The target is a stress responsive A/B barrel domain from Ferrithrix thermotolerans. Its binding site combines an exposed strand, whose backbone can pair with another strand, with a neighboring helical surface.

Target sequence: MEAPHGGCNDLPDIEPTEKGWAVITHCALFSFQDGTSEEDVRRLSDALSHLPDLIPEIKGFRHGTGANLPTTTSDYGVVVEFESLDDYKIYASHPEHLKAIEQYLKPILKERSAIQFEH

The starting design was a minibinder of 93 residues: QSSSRSFIMISFMFDINGKTYIVDAAAYGNGRYEAYIVDAREAEYSEFKLSEEALKYFKEIINYGNLSPEERAKKLKEFKELLRKLLEELLKQ

Co-folded model of the target and the binder:
């Protein structure tokens, strides 16, 4: 499903696991309401960027605005990796995650799609 | 690439009376279906019981190839509304 990052210049945060260690991926896509400003998105992005430091269960975290390619249909994407489904559940209910949603996402959100899967 | 899955889970976010709730609906490889709820103020991940109607919608949504993309999108919206109704009933006790 996910490709490893990089070459030897950039060490991954999490080693790929081949030995039956579950890696759970949470993927979310957002579309923003009309009139959402660049500053609103920067505030959301900044809030999300702090979550890995606040939530130890996060083992991989990537997010950002859409690339505006002809095939792009969402405004923002988030991908989060965990070592187990239980760790995802801790993240899902974590006060810092919920605070970021309430304060920065909810006021600008038009649509959200999210899926969790094991790989 | 795609490998055998032990589960799939899709999530929905609701704003009810100014509070945020997240409902996760999961299908597991052993044929079991479950749902879970997060209440933002309680910070607790707990079981959420799907009605038979909601479960039927969920099964249809995750069985790719049984619906056109347009039919699936419609079913997803209807499923979300079923979840909202169940959540509202739960909040009344």
């Amino acid at each position: 499903m996910e490709a490893p990052h990089g070459g030897c210049n950039d060490l991954p945060d999490i080693e790929p696991t081949e030995k039956g260690w579950a890696v759970i991926t949470h993927c979310a896509l957002f579309s923003f309401q009309d009139g959402t400003s660049e500053e609103d998105v920067r505030r959301l992005s900044d809030a999300l960027s702090h979550l890995p430091d606040l939530i130890p269960e996060i083992k991989g975290f990537r997010h950002g605005t859409g690339a505006n390619l002809p095939t792009t249909t969402s405004d923002y994407g988030v991908v989060v990796e965990f070592e187990s489904l239980d760790d995802y559940k801790i993240y899902a209910s974590h006060p810092e995650h919920l605070k970021a949603i309430e304060q920065y996402l909810k006021p600008i959100l038009k649509e959200r799609s999210a899926i969790q899967f094991e790989h | 690439q795609s490998s055998s899955r032990s589960f799939i889970m899709i999530s929905f976010m609701f704003d009810i009376n100014g509070k945020t709730y997240i409902v996760d609906a999961a299908a597991y490889g052993n044929g079991r279906y479950e749902a879970y709820i997060v209440d933002a103020r309680e910070a607790e991940y707990s079981e959420f019981k799907l009605s038979e109607e909601a479960l039927k919608y969920f099964k249809e949504i995750i069985n790719y190839g049984n619906l056109s993309p347009e039919e699936r999108a419609k079913k997803l919206k209807e499923f979300k509304e079923l979840l909202r109704k169940l959540l509202e009933e739960l909040l009344k006790q």

On the target, the strand ran through R112, A114, Q116 and E118, the helical surface stretched from L85 to E102, and K106 lay in a loop between them. All structures and binding outcomes here came from computation, and none was measured. Each design was made from the current lead, the best so far, and compared with it.

The first replacement, S6G, was predicted to be beneficial. The binder's loop residue S6 had only grazed the target's E118, and glycine made no lasting contact. Glycine may have let the loop settle more easily, though the contacts did not show why it helped. This design became the current lead.

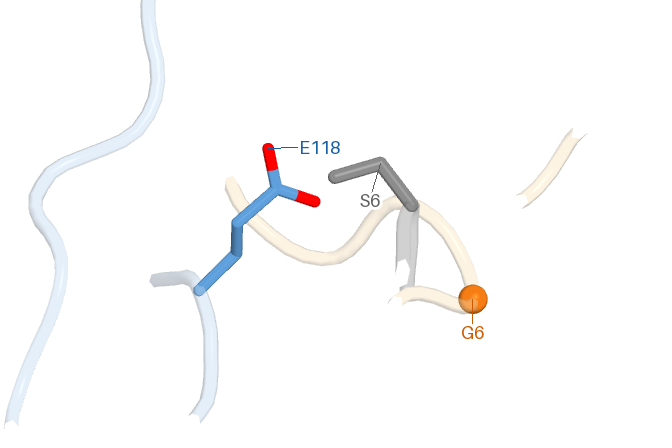
S6G near the target's E118, with the old side chain in gray, the new one in orange and target residues in blue. Here and below, any dashes link polar atoms that lie close in one sampled model; the text follows the consensus of the predictions, so the two can differ.

L55K, in the binder's first helix, was predicted to be deleterious. Neither leucine nor lysine had a steady contact with the target, yet binder M13 lost its packing against target I101, and binder D15 its packing against target K106. Putting a charge in place of leucine may have disturbed the binder's own fold.

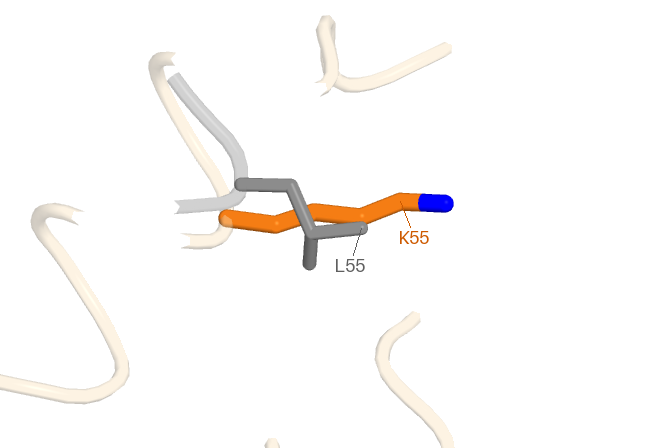
L55K, with no target residue near enough to draw.

F12Y/D15E, both in the binder's first strand, brought a large predicted loss. Tyrosine brushed the target's R112 just as phenylalanine had, and glutamate kept the packing and salt bridge with target K106. Farther away, binder Y45 stopped packing against target Y88. The local contacts explained little, and neither replacement could be singled out.

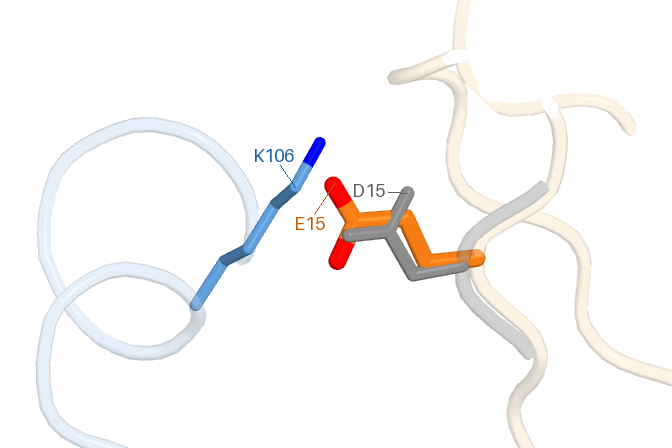
D15E beside the target's K106.

Y45Q scored far below the current lead. From the binder's fourth strand, tyrosine had rested against the target's Y88, K89 and A92, whereas glutamine reached only K89. A broad aromatic ring probably covers this stretch of helix in a way that a slim, polar side chain cannot.

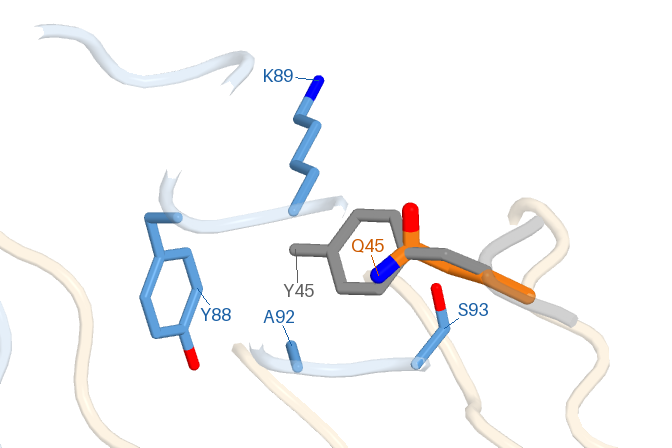
Y45Q facing the target's Y88, K89, A92 and S93.

S11E, in the binder's first strand, was predicted to destabilize the complex greatly. Serine had made a backbone hydrogen bond with the target's A114 and a hydrogen bond with Q116. Glutamate kept both, and added packing on A114, a hydrogen bond to Y88 and a salt bridge with R112. Extra contacts were thus no guarantee of improvement. Perhaps burying a larger, charged group cost more than they repaid.

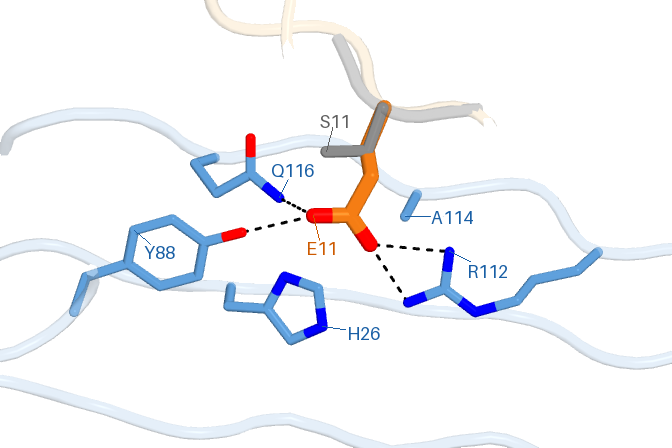
S11E among the target's H26, Y88, R112, A114 and Q116.

With F7L/E42K, both in loops, the binder was more likely to bind, by the model. Phenylalanine had packed against the target's I24, L85, Q116, F117 and E118. Leucine gave that up for a backbone hydrogen bond to E118, while binder S11 gained packing on target A114. Position 42 had no steady target contact before or after. Either replacement could have supplied the gain, and both entered the current lead.

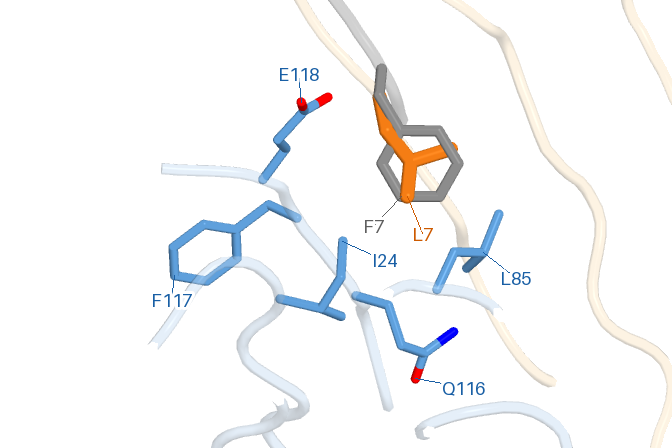
F7L beside the target's I24, L85, Q116, F117 and E118.

D24Q was predicted to be strongly deleterious. Aspartate, in the binder's second strand, had packed against the target's Y88 and hydrogen-bonded to it. With glutamine, the model could not place the binder with confidence. A short carboxylate is a good acceptor for a tyrosine hydroxyl, and the longer, neutral amide presumably could not fill that role.

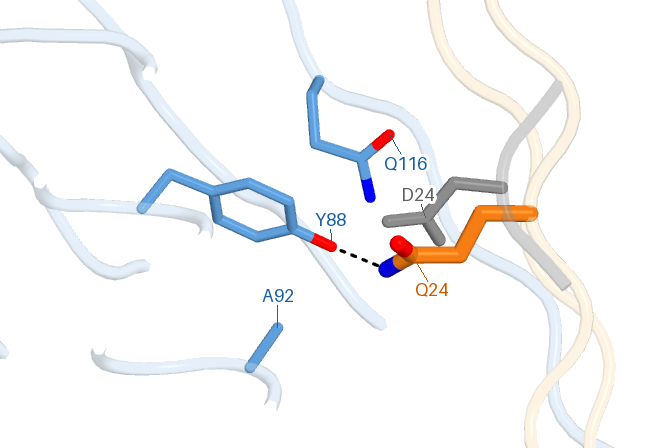
D24Q near the target's Y88, A92 and Q116.

In the same strand, I22M gave a predicted loss. Methionine packed against the target's I101, which isoleucine had hardly reached, but binder S11 lost its packing on target A114 and binder V38 on target A92. The longer side chain may have won its own contact by nudging the sheet out of position.

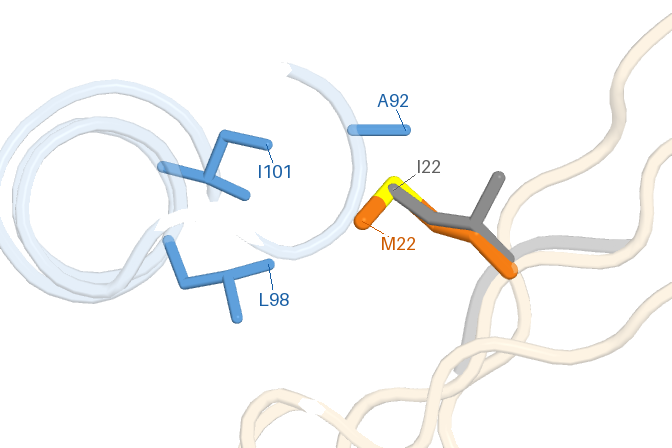
I22M near the target's A92, L98 and I101.

A43I/Y45D, in the binder's fourth strand, scored far below the current lead. Alanine had sat against the target's P95 and tyrosine against Y88, K89 and A92, but the new design had no reliable binding position. Losing the ring was a plausible cause, given Y45Q, although the bulkier isoleucine may also have contributed.

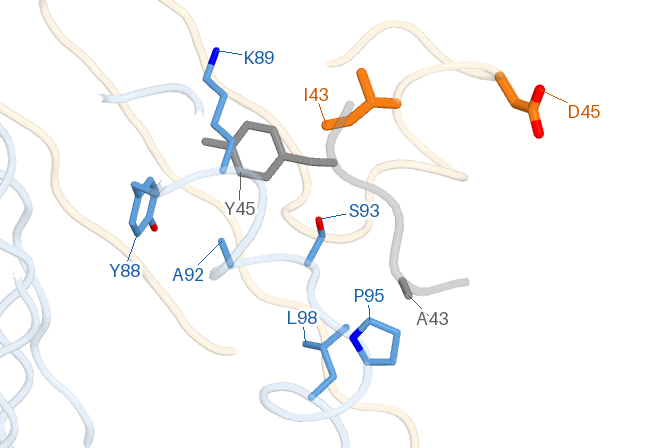
A43I/Y45D laid onto the earlier design's pose, by the target's Y88, K89, A92, S93, P95 and L98.

F58L, in the binder's first helix, was predicted to stabilize the complex. Neither residue made steady contact with the target, and the changes appeared in the binder's N-terminal loop. There, S4 now packed against target L85, and the backbones of R5 and G6 hydrogen-bonded to target E118 in place of binder L7. The effect seemed indirect, perhaps through repacking within the binder. F58L was carried into the current lead.

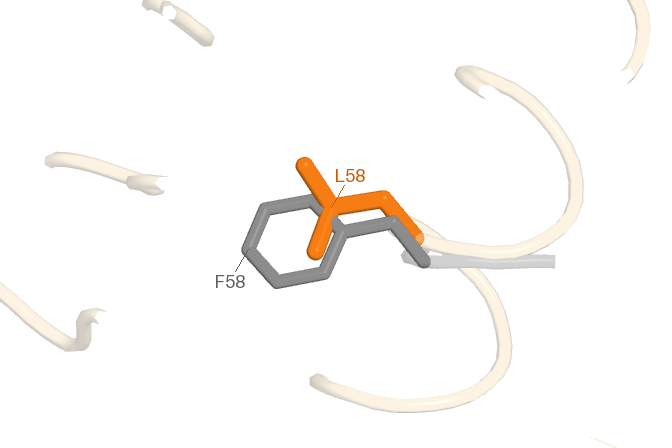
F58L, with no target residue within drawing range.

S4R/F12D made binding much less likely, by the model. Serine had nestled against the target's L85, whereas arginine only skimmed S84, L85 and E118. Aspartate, like phenylalanine, had little contact with target R112. Binder G6 lost its bond to target E118, and binder S11 switched a hydrogen bond from target Q116 to R112. A loosened loop or a first strand unsettled by aspartate could each have been responsible.

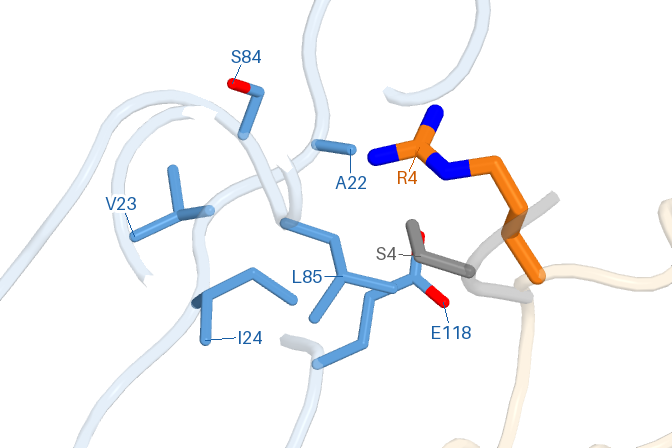
S4R near the target's I24, S84, L85 and E118.

For V38E, the predicted loss was large. Valine, in the binder's third strand, had packed against the target's A92, S93 and L98, and glutamate left the binding arrangement uncertain. This largely nonpolar patch probably offered a carboxylate little in return for shedding its water.

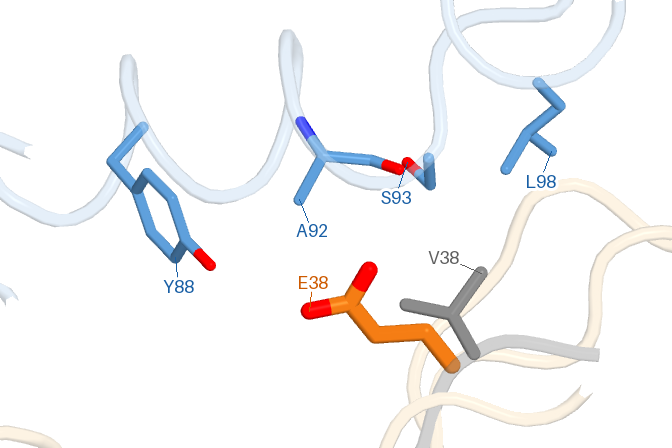
V38E facing the target's Y88, A92, S93 and L98.

L7S scored below the current lead, in which leucine lay lightly against the target's I24, L85, Q116, F117 and E118. Serine engaged E118 closely, with packing and hydrogen bonds that included a backbone pairing. However, binder S4 left target L85, and binder R5 and G6 lost their bonds to E118. The new local grip apparently came at the expense of the preceding loop.

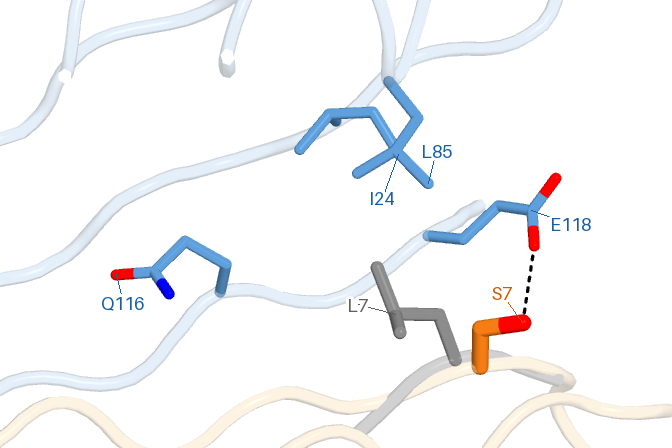
L7S near the target's I24, L85, Q116 and E118.

L7Y/Y36F was predicted to destabilize the complex. Tyrosine at position 7 packed against the target's I24, L85 and E118 more closely than leucine had, but binder S4 lost target L85 and binder G6 its bond to E118. In the third strand, removing the hydroxyl of binder Y36 reduced its packing on target K89 to a light touch. Either change could have outweighed the new packing.

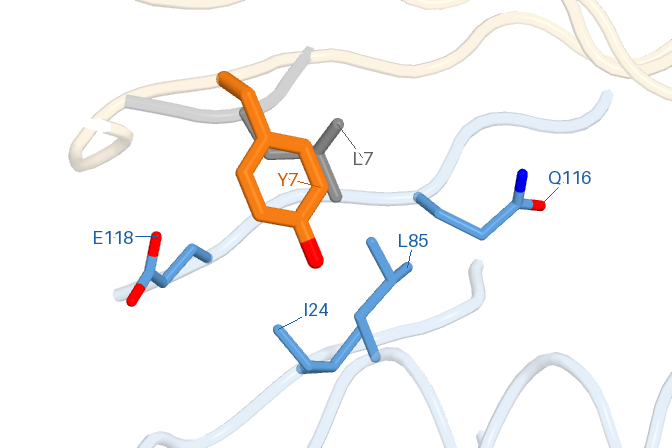
L7Y beside the target's I24, L85, Q116 and E118.

L7Q/K19R also came out as a predicted loss. Glutamine made only glancing contact with the target's L85, F117 and E118, and arginine in the second strand stayed as marginal to target K106 as lysine had been. Binder S4, R5 and G6 all lost their holds on the target. The resemblance to L7S suggested position 7 as the cause, though K19R was not tested alone.

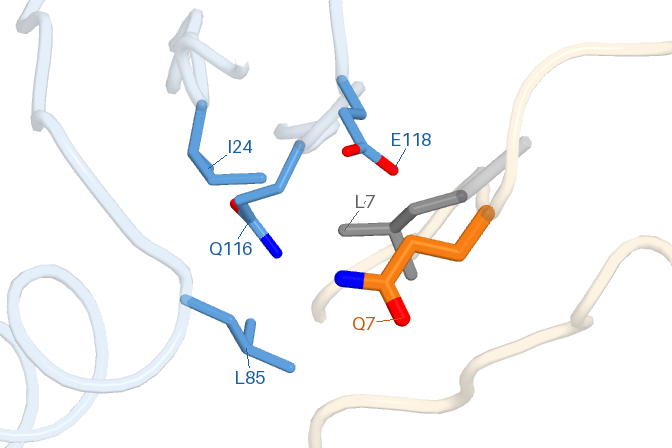
L7Q with the target's I24, L85, Q116 and E118.

The second-strand pair I22M/D24L was predicted to be highly deleterious. Isoleucine had lain just within reach of the target's I101 and aspartate had bonded to Y88, but the model found no dependable placement for this design. I22M alone had done less harm, which pointed toward D24L, whose side chain cannot accept a hydrogen bond.

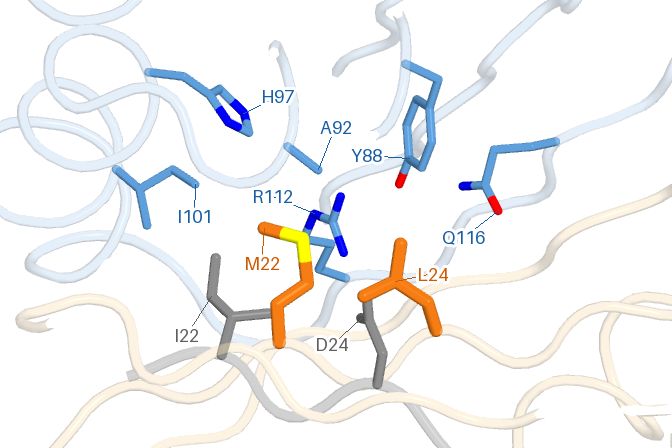
I22M/D24L near the target's Y88, A92, H97, I101, R112 and Q116.

F12L/G18H left the binder less likely to bind, by the model. Leucine, like phenylalanine, scarcely met the target's R112. Histidine lost the backbone hydrogen bond that glycine had made to target K106, possibly because the binder's loop needed glycine's flexibility. Binder S11 again traded target Q116 for R112. That shift had also accompanied F12D, so position 12 may have shared the blame.

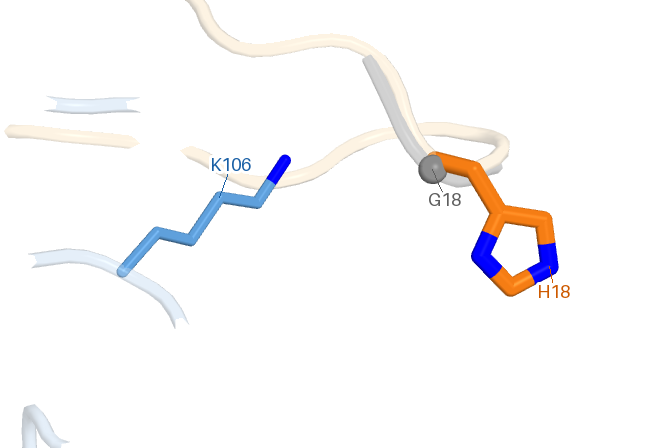
G18H next to the target's K106.

V38F scored far below the current lead. Phenylalanine kept valine's packing on the target's S93 and L98 but missed A92. Binder M9 lost its packing on target Y88, binder D24 its hydrogen bond to that residue, and binder S4 its contact with target L85. The ring probably propped the surfaces apart, which, together with V38E, suggested a spot suited to a small, nonpolar side chain.

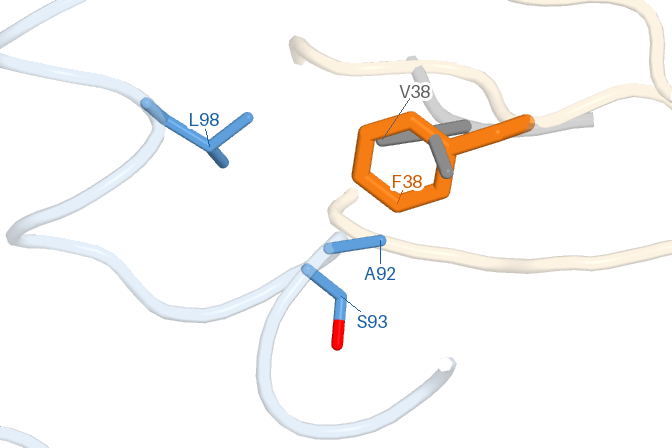
V38F against the target's A92, S93 and L98.

The best design overall carried S6G/F7L/E42K/F58L. It scored far above the starting design, and its interface was predicted with confidence.

Final sequence: QSSSRGLIMISFMFDINGKTYIVDAAAYGNGRYEAYIVDARKAEYSEFKLSEEALKYLKEIINYGNLSPEERAKKLKEFKELLRKLLEELLKQ

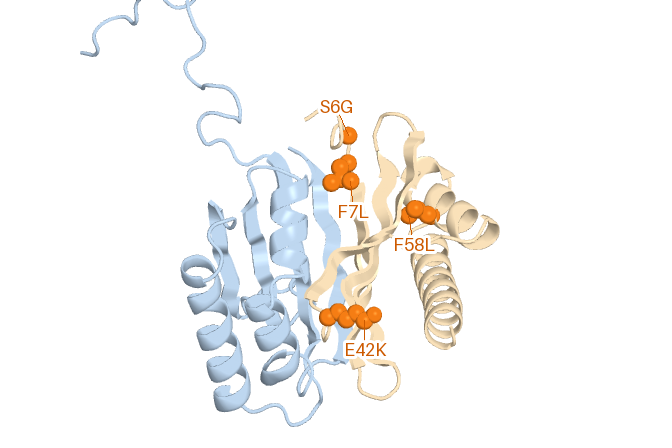
The whole final complex, with the target in pale blue, the binder in pale orange and side chains that differ from the start as orange spheres.

For this target, the predictions favored a binder strand that paired through M9 and S11 with the target's Q116 and A114, with small, uncharged serine preferred to glutamate at position 11. Against the target's helices, they favored a short hydrogen-bond acceptor at binder position 24 for Y88, a compact nonpolar residue at 38 for A92, S93 and L98, and an aromatic ring at 45 for Y88, K89 and A92. Binder D15, G18 and T20 supplied polar contacts to target K106, though none was tested in isolation. At the other end, leucine at binder position 7 went best with a loop that rested S4 on target L85 and offered its backbone to E118.

The predictions disfavored charge or bulk at binder position 38, a longer or nonpolar substitute for its D24, loss of its Y45 ring, and lysine in place of its L55. They also argued against adding a local contact at the cost of established ones elsewhere. The predicted gains came from the binder's loops and first helix, with the strands that carried the interface left intact.